Client: What does the starting design look like, and how does it sit on its target?

The target is the bacterial 3-deoxy-D-manno-octulosonate 8-phosphate phosphatase KdsC: MKNKIKNIKLIVLDVDGVLTNGKINMDSKGEEIKVFDVQDGYGLVLFKKAGFKTAILSARSAAAVTARAHDLKIDKVYQDAYPKINAYNCLLRDFQLTDEEVCFIGDDLPDLAVLRRVGLAVGVPNAVKEVHEVAHYVTQNAGGAGAVREVVELILKTQGKWEEILQSL

The starting binder is a nanobody: EVKLVESGGGLVQPGGSLRLSCAASGSTAFIQVRGWYRQTPGKQRDLVADIALYGRTEYGDSVKGRFTISRDNTKNTVYLQMNSLKPEDTAVYYCYGFDSYAREYWGQGTQVTVSS

Structure prediction before any mutation:
Amino acid sequence: MKNKIKNIKLIVLDVDGVLTNGKINMDSKGEEIKVFDVQDGYGLVLFKKAGFKTAILSARSAAAVTARAHDLKIDKVYQDAYPKINAYNCLLRDFQLTDEEVCFIGDDLPDLAVLRRVGLAVGVPNAVKEVHEVAHYVTQNAGGAGAVREVVELILKTQGKWEEILQSL
Amino acid sequence: EVKLVESGGGLVQPGGSLRLSCAASGSTAFIQVRGWYRQTPGKQRDLVADIALYGRTEYGDSVKGRFTISRDNTKNTVYLQMNSLKPEDTAVYYCYGFDSYAREYWGQGTQVTVSS
């Protein structure tokens, strides 16, 4: 696993069940509220500070995701991306990266095609069995509750960049 | 910091087998044990085998098909079955793991010697 982590230059995130806890809060007009974890957010800021890229890959679309991605300066945002593998291939071309340089964090069956390709496949504890079985790493923290922050710290610490970033703050 | 309990290793003839184990338990149960790296004098540690919590495996190219890693999650223990051992497999084998803060933990190292 450590050698796979050393190659990572891009983190690609599912939203529902990864950045969030997987619950969908809707009103009668179909307007959606999403709940994000602030430590996940700052983790992604630190990942960018290390010189790396961030992307969101969602099969759904929500204005809350657009707003959060803007707030965090996410480098690429794909919403309404089904099947996810098509948008994933676009990410590789756009960033000029290989599968081995990508970490993907997922939770459900639509994520499997991407999880089987990436250099670091990550599942959350709340993920389905099929995601767990293909994951190189399963976080201890759940989606929407620090899972993304845990993965950022794993990557940066394994690459020897964590202490340098802390000193720059 | 040594947090992991290693066992196995020793001297074996070419073509022989050994089984290593590595556990975290009691006050070290927070460590997720992953597998082994190996090191020969004057060289960097190379991956031998890694196993994910739910069974996905990775092997170094030189050991594929000869070594098998497995885990028992009720004991937080990983096992390395080493078959068809070669003189080139002679090394110190270091068990490793991670905690939820992504801190690394290493065993003290286990000598494996394959010689006629």

Consultant: All structures and binding outcomes here are computed, not measured. Numbering runs sequentially along each chain. The binder's CDR2 covers the target's H132 to V138 stretch, while E58 forms a salt bridge with target K4. In CDR3, F98 lies against the target's M1, K2 and L154, and E104 pairs with K2. R34 in CDR1 reaches both M1 and the backbone of H136. Each variant is compared with the best design so far, the parent sequence.

Client: Would you keep the Y54→G/A102→L variant or drop it?

Consultant: Drop it; predicted binding suffers badly. In the parent, binder Y54 rests on target H132 and V138, and A102 on L154. Glycine removes the ring and leucine may crowd the L154 helix, but the variant has no reliable pose to show which matters.

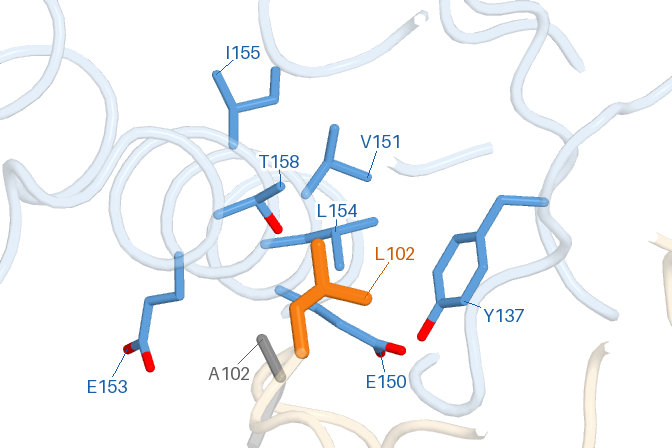
A102→L overlaid on the parent's pose near target L154 and T158, with the old side chain gray, the new one orange and target residues blue. In every panel, a dashed line is a polar contact in that particular model; the description keeps to bonds found in a majority of the models.

Client: How does F98→S/S100→D affect recognition of the target?

Consultant: Predicted recognition suffers greatly, and no convincing pose emerges. Serine gives up the broad hydrophobic face that F98 presents to target M1, K2 and L154. Aspartate adds a charge where S100 meets target Q140. Either could be responsible.

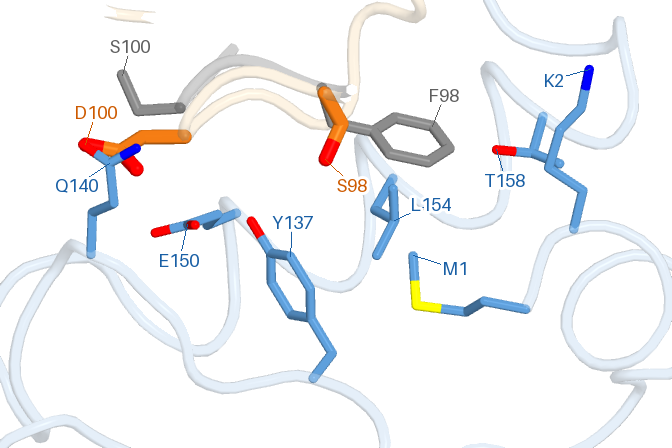
F98→S/S100→D overlaid on the parent's pose, with target M1, K2, Q140 and L154.

Client: Does Y54→R/Y96→K make a better or a worse binder?

Consultant: A much worse one, by prediction, with no dependable placement. Arginine replaces the ring on target H132 and V138, and lysine replaces a CDR3 tyrosine lying against target K2. Repulsion between the lysines is plausible, though unproven.

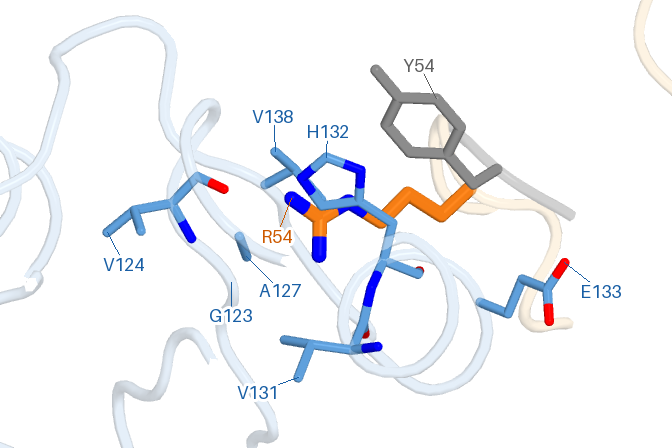
Y54→R overlaid on the parent's pose, beside target H132, E133 and V138.

Client: Keep or drop R34→S/F98→H?

Consultant: Drop it; binding is expected to fall sharply. Serine is probably too short for R34's hydrogen bond to the target's H136 backbone, and histidine offers M1 and L154 a smaller, more polar ring. The pose is too uncertain to apportion blame.

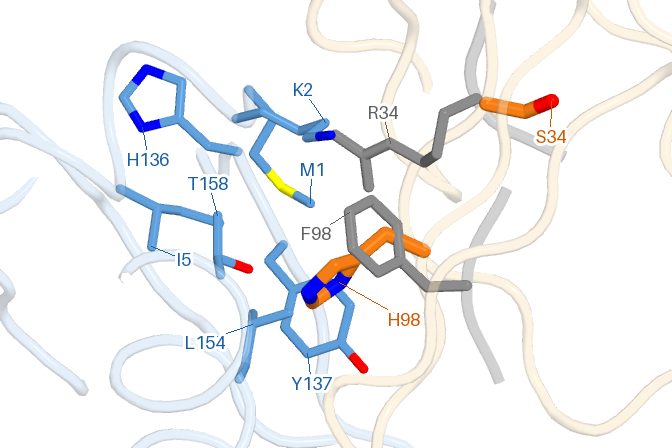
R34→S/F98→H overlaid on the parent's pose, among target M1, K2, H136 and L154.

Client: What does A29→S/Y54→F do to recognition?

Consultant: Predicted recognition improves, and this becomes the parent sequence. F54 keeps the contacts with target H132 and V138 without a hydroxyl, while CDR1 position 29 makes no lasting contact before or after.

Other contacts shift. Binder Q32 now leans on target Y137 and hydrogen-bonds to the V138 backbone, and V33 meets M1. R34 lets go of the target, and framework Y37 leaves K2. This reseating may explain the gain, but neither swap can be credited alone.

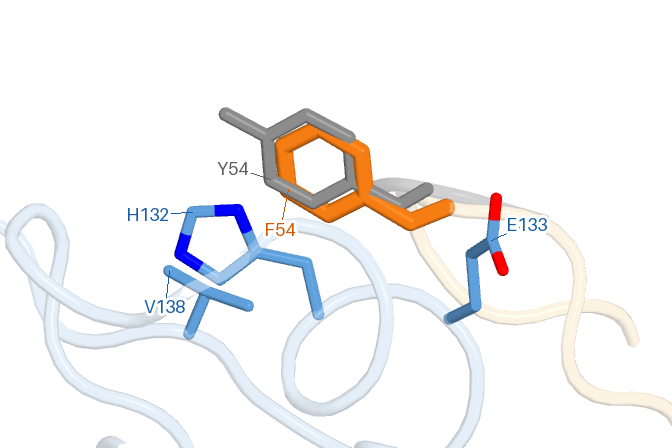
Y54→F beside target H132, E133 and V138.

Client: Is the binder better or worse with A102→G/E104→G?

Consultant: Far worse in the prediction, which finds no trustworthy pose. A102 only grazes target L154 and T158, but E104 supplies the salt bridge to K2. The glycines remove that charge and may also loosen CDR3.

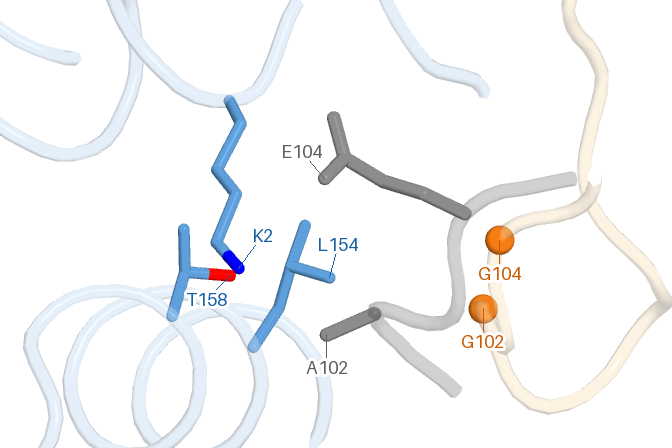
A102→G/E104→G overlaid on the parent's pose, near target K2, L154 and T158.

Client: Would you keep V33→M/A102→E?

Consultant: No; modelled binding suffers heavily, and the placement becomes uncertain. Methionine lengthens the side chain touching target M1, and glutamate brings bulk and charge toward L154 and T158. Crowding at either spot is possible.

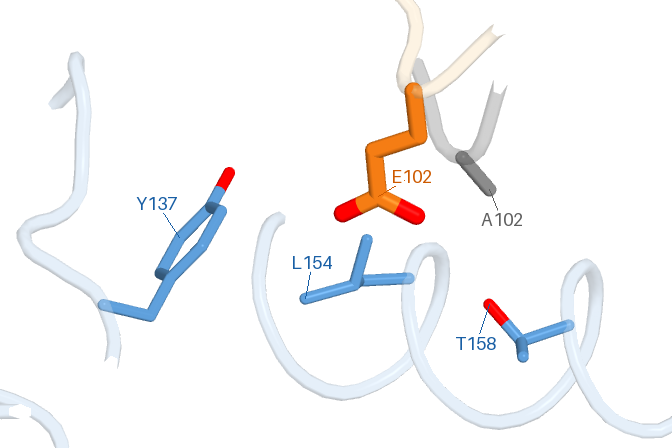
A102→E overlaid on the parent's pose, near target Y137, L154 and T158.

Client: How is recognition affected by V33→A/F54→Y?

Consultant: It is predicted to improve, so both swaps enter the parent sequence. A33 still touches target M1, and the restored tyrosine still covers H132 and V138. Those unchanged partners don't explain the gain. Since swaps in both directions at position 54 accompany improvements, the ring seems more important than its hydroxyl.

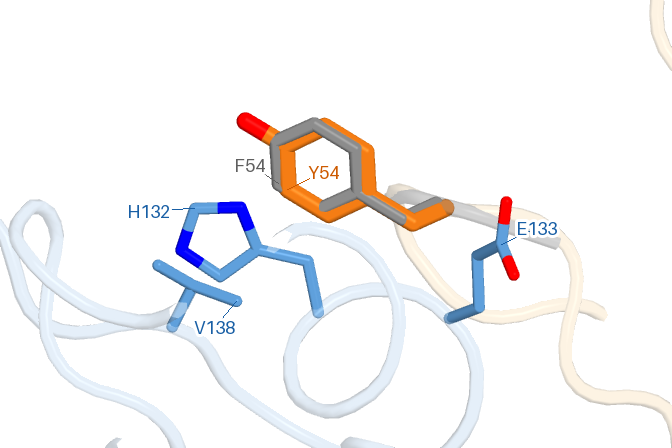
F54→Y next to target H132, E133 and V138.

Client: Does A33→I/Y54→N give a better or a worse binder?

Consultant: A far worse one, as computed, without a credible pose. Isoleucine puts more bulk against target M1, while asparagine offers H132 and V138 a small polar group in place of a ring. Either could spoil the fit.

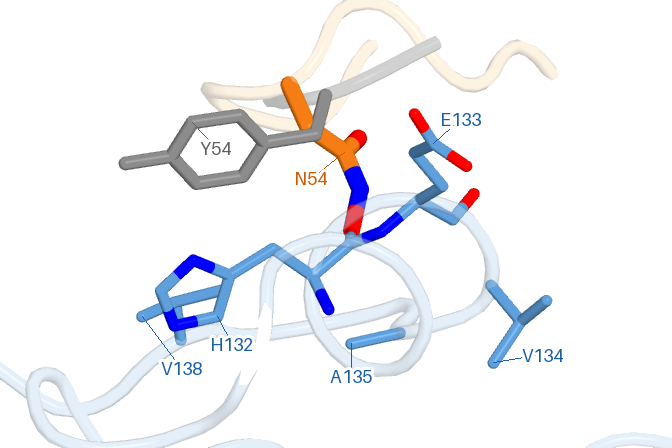
Y54→N with target H132, V134 and V138.

Client: Should R34→M/Y96→S be kept or dropped?

Consultant: Keep it as the new parent sequence; predicted binding improves. Binder R34 has no persistent target contact by now, and neither does methionine. Y96 only brushes target M1 and K2, and serine withdraws from them. E104 also stops packing against K2, though their salt bridge survives.

The contacts offer no clear explanation. Removing a positive charge and a bulky ring might ease the approach to the target's lysine-rich N-terminus.

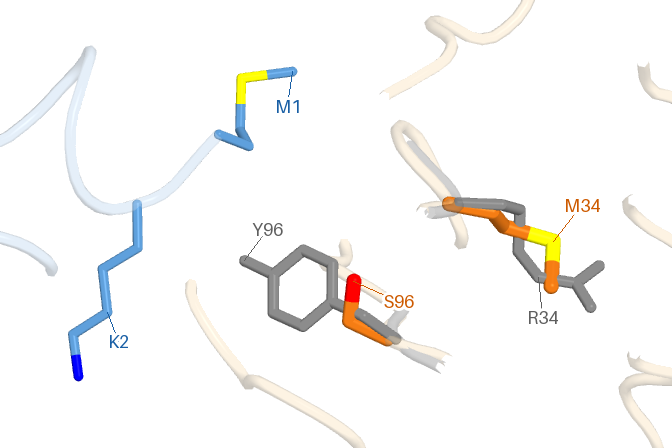
R34→M/Y96→S near target M1 and K2.

Client: What happens to recognition with Y54→E/F98→Y?

Consultant: It suffers in the prediction. E54 holds target H132 but loses V138. In the parent, F98 contacts M1, K2, I5 and L154; tyrosine trades L154 for T158, to which it hydrogen-bonds. Binder A102 also picks up K157. The new contacts apparently don't repay the lost hydrophobic packing.

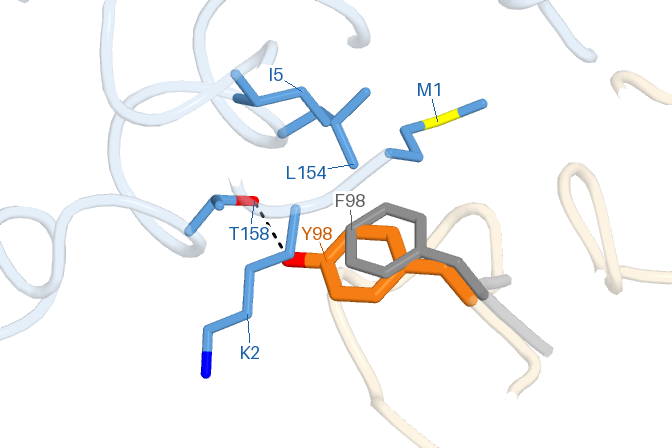
F98→Y among target M1, K2, I5, L154 and T158.

Client: Better or worse with Q32→L/F98→I?

Consultant: Much worse, the prediction says. L32 keeps target Y137 and reaches L154, but its side chain cannot make glutamine's hydrogen bond to the V138 backbone. I98 retains M1 and K2 while losing I5 and L154.

Binder R56 also loses hydrogen bonds to the L115 and R116 backbone, and S100 its bond to Y137. Added packing of A102 on K157 and E104 on K2 seems poor compensation.

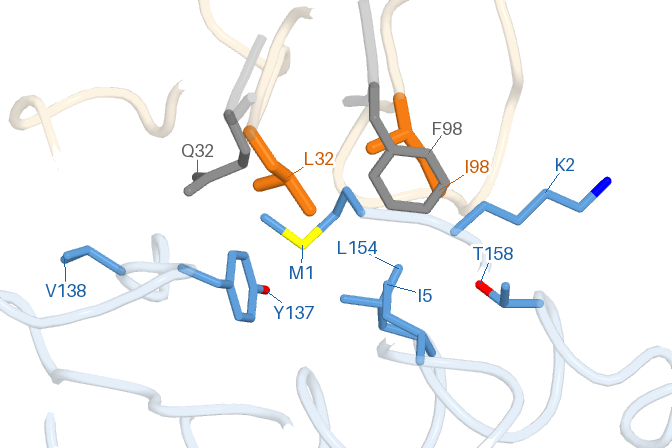
Q32→L/F98→I with target I5, Y137, V138 and L154.

Client: Would you keep or drop Y54→V/A102→S?

Consultant: Drop it; expected binding falls steeply. V54 still touches target H132 and V138, and S102 adds hydrogen bonds to T158, which alanine only rests against. Elsewhere, binder R56 gains A135 but loses its bond to the R116 backbone, and S100 loses its Y137 packing and Q140 bond. Valine may cover less than a ring does, but the contacts don't fully explain so large a fall.

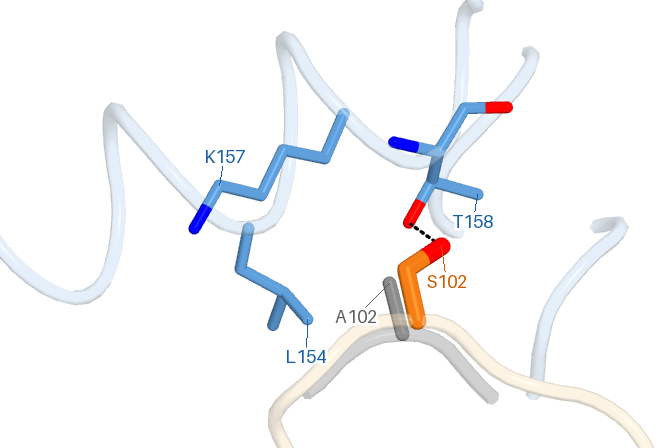
A102→S beside target L154, K157 and T158.

Client: How does F30→L/R56→S change recognition?

Consultant: Modelled recognition suffers. L30 meets target Q140 as F30 does. R56, however, hydrogen-bonds to the target backbone at L115, R116 and V134 and also to H136, whereas serine only skims E133 through H136. Arginine's long reach and multiple donors suit backbone carbonyls, so their loss is the likelier cause.

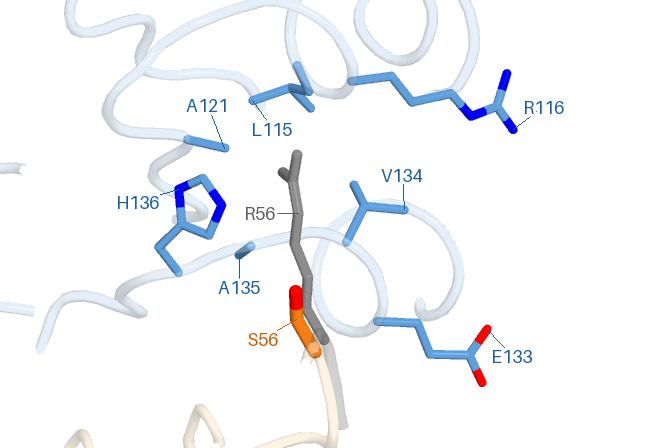
R56→S with target L115, R116, V134 and H136.

Client: Does R56→Y/S100→G make it a better or a worse binder?

Consultant: A worse one, by prediction. Y56 preserves the packing on target V134 and H136 but none of arginine's hydrogen bonds. G100 gives up serine's bonds to Y137 and Q140, only grazing Y137 and L154. Although binder A102 gains K157, packing seems an inadequate substitute for those polar links.

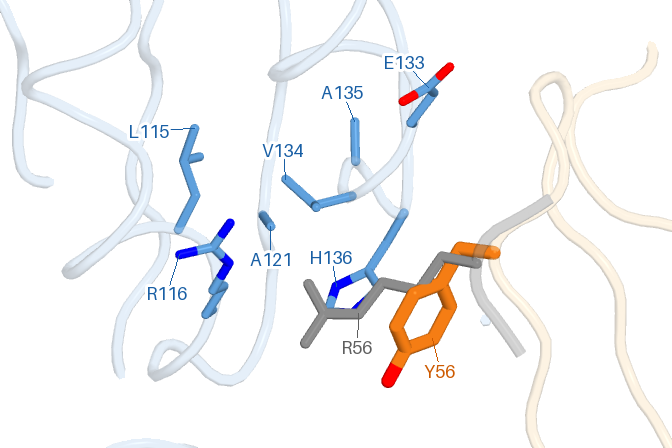
R56→Y with target L115, R116, V134 and H136.

Client: Keep or drop D50→Y/F98→I?

Consultant: Drop it; predicted binding suffers severely. In CDR2, D50 hydrogen-bonds to the backbone of target M1, while tyrosine loses that bond and scarcely reaches H136. I98 again misses I5 and L154. Binder A33 also leaves M1, and S100 loses its bond to Y137. Both swaps weaken the contacts around the target's N-terminus, so they may share the blame.

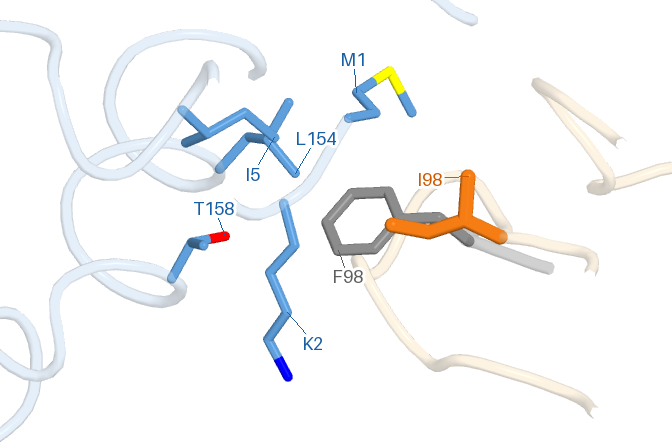
F98→I among target M1, K2, I5 and L154.

Client: Which design comes out best overall?

Consultant: The one carrying A29→S/V33→A/R34→M/Y96→S, with tyrosine back at position 54. It has a confidently modelled interface and is predicted to bind far better than the start.

Its sequence is: EVKLVESGGGLVQPGGSLRLSCAASGSTSFIQAMGWYRQTPGKQRDLVADIALYGRTEYGDSVKGRFTISRDNTKNTVYLQMNSLKPEDTAVYYCSGFDSYAREYWGQGTQVTVSS

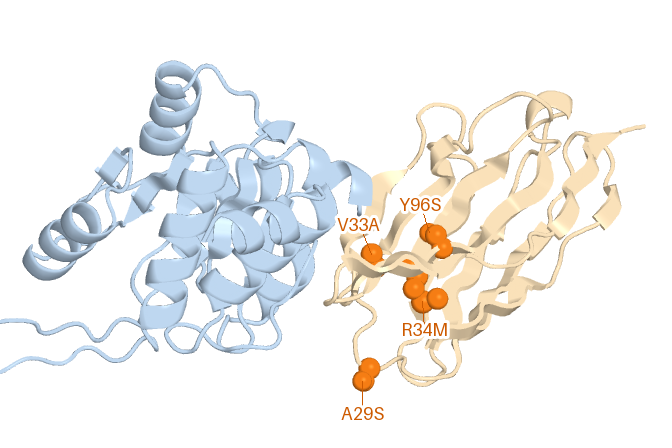
The whole final complex, with the target pale blue, the binder pale orange and side chains that differ from the start as orange spheres.

Client: So what does this target want from a binder?

Consultant: The predictions favor aromatic side chains at two binder positions: phenylalanine at 98, spanning target M1, K2, I5 and L154, and tyrosine or phenylalanine at 54, over H132 and V138.

Around these, they favor polar anchors. R56 reaches the target backbone at L115, R116 and V134, Q32 the backbone of V138, and D50 that of M1. S100 bonds to Y137 and Q140, while the acidic E58 and E104 pair with K4 and K2. Alanine suits positions 33 and 102, and the best design has neutral residues at 34 and 96.

The predictions argue against non-aromatic residues at 54, replacing F98, enlarging 33 or 102, and stripping away the polar anchors, even when new contacts appear in exchange. Because every variant pairs two swaps, these preferences are inferred from recurring patterns and contacts rather than from isolated changes.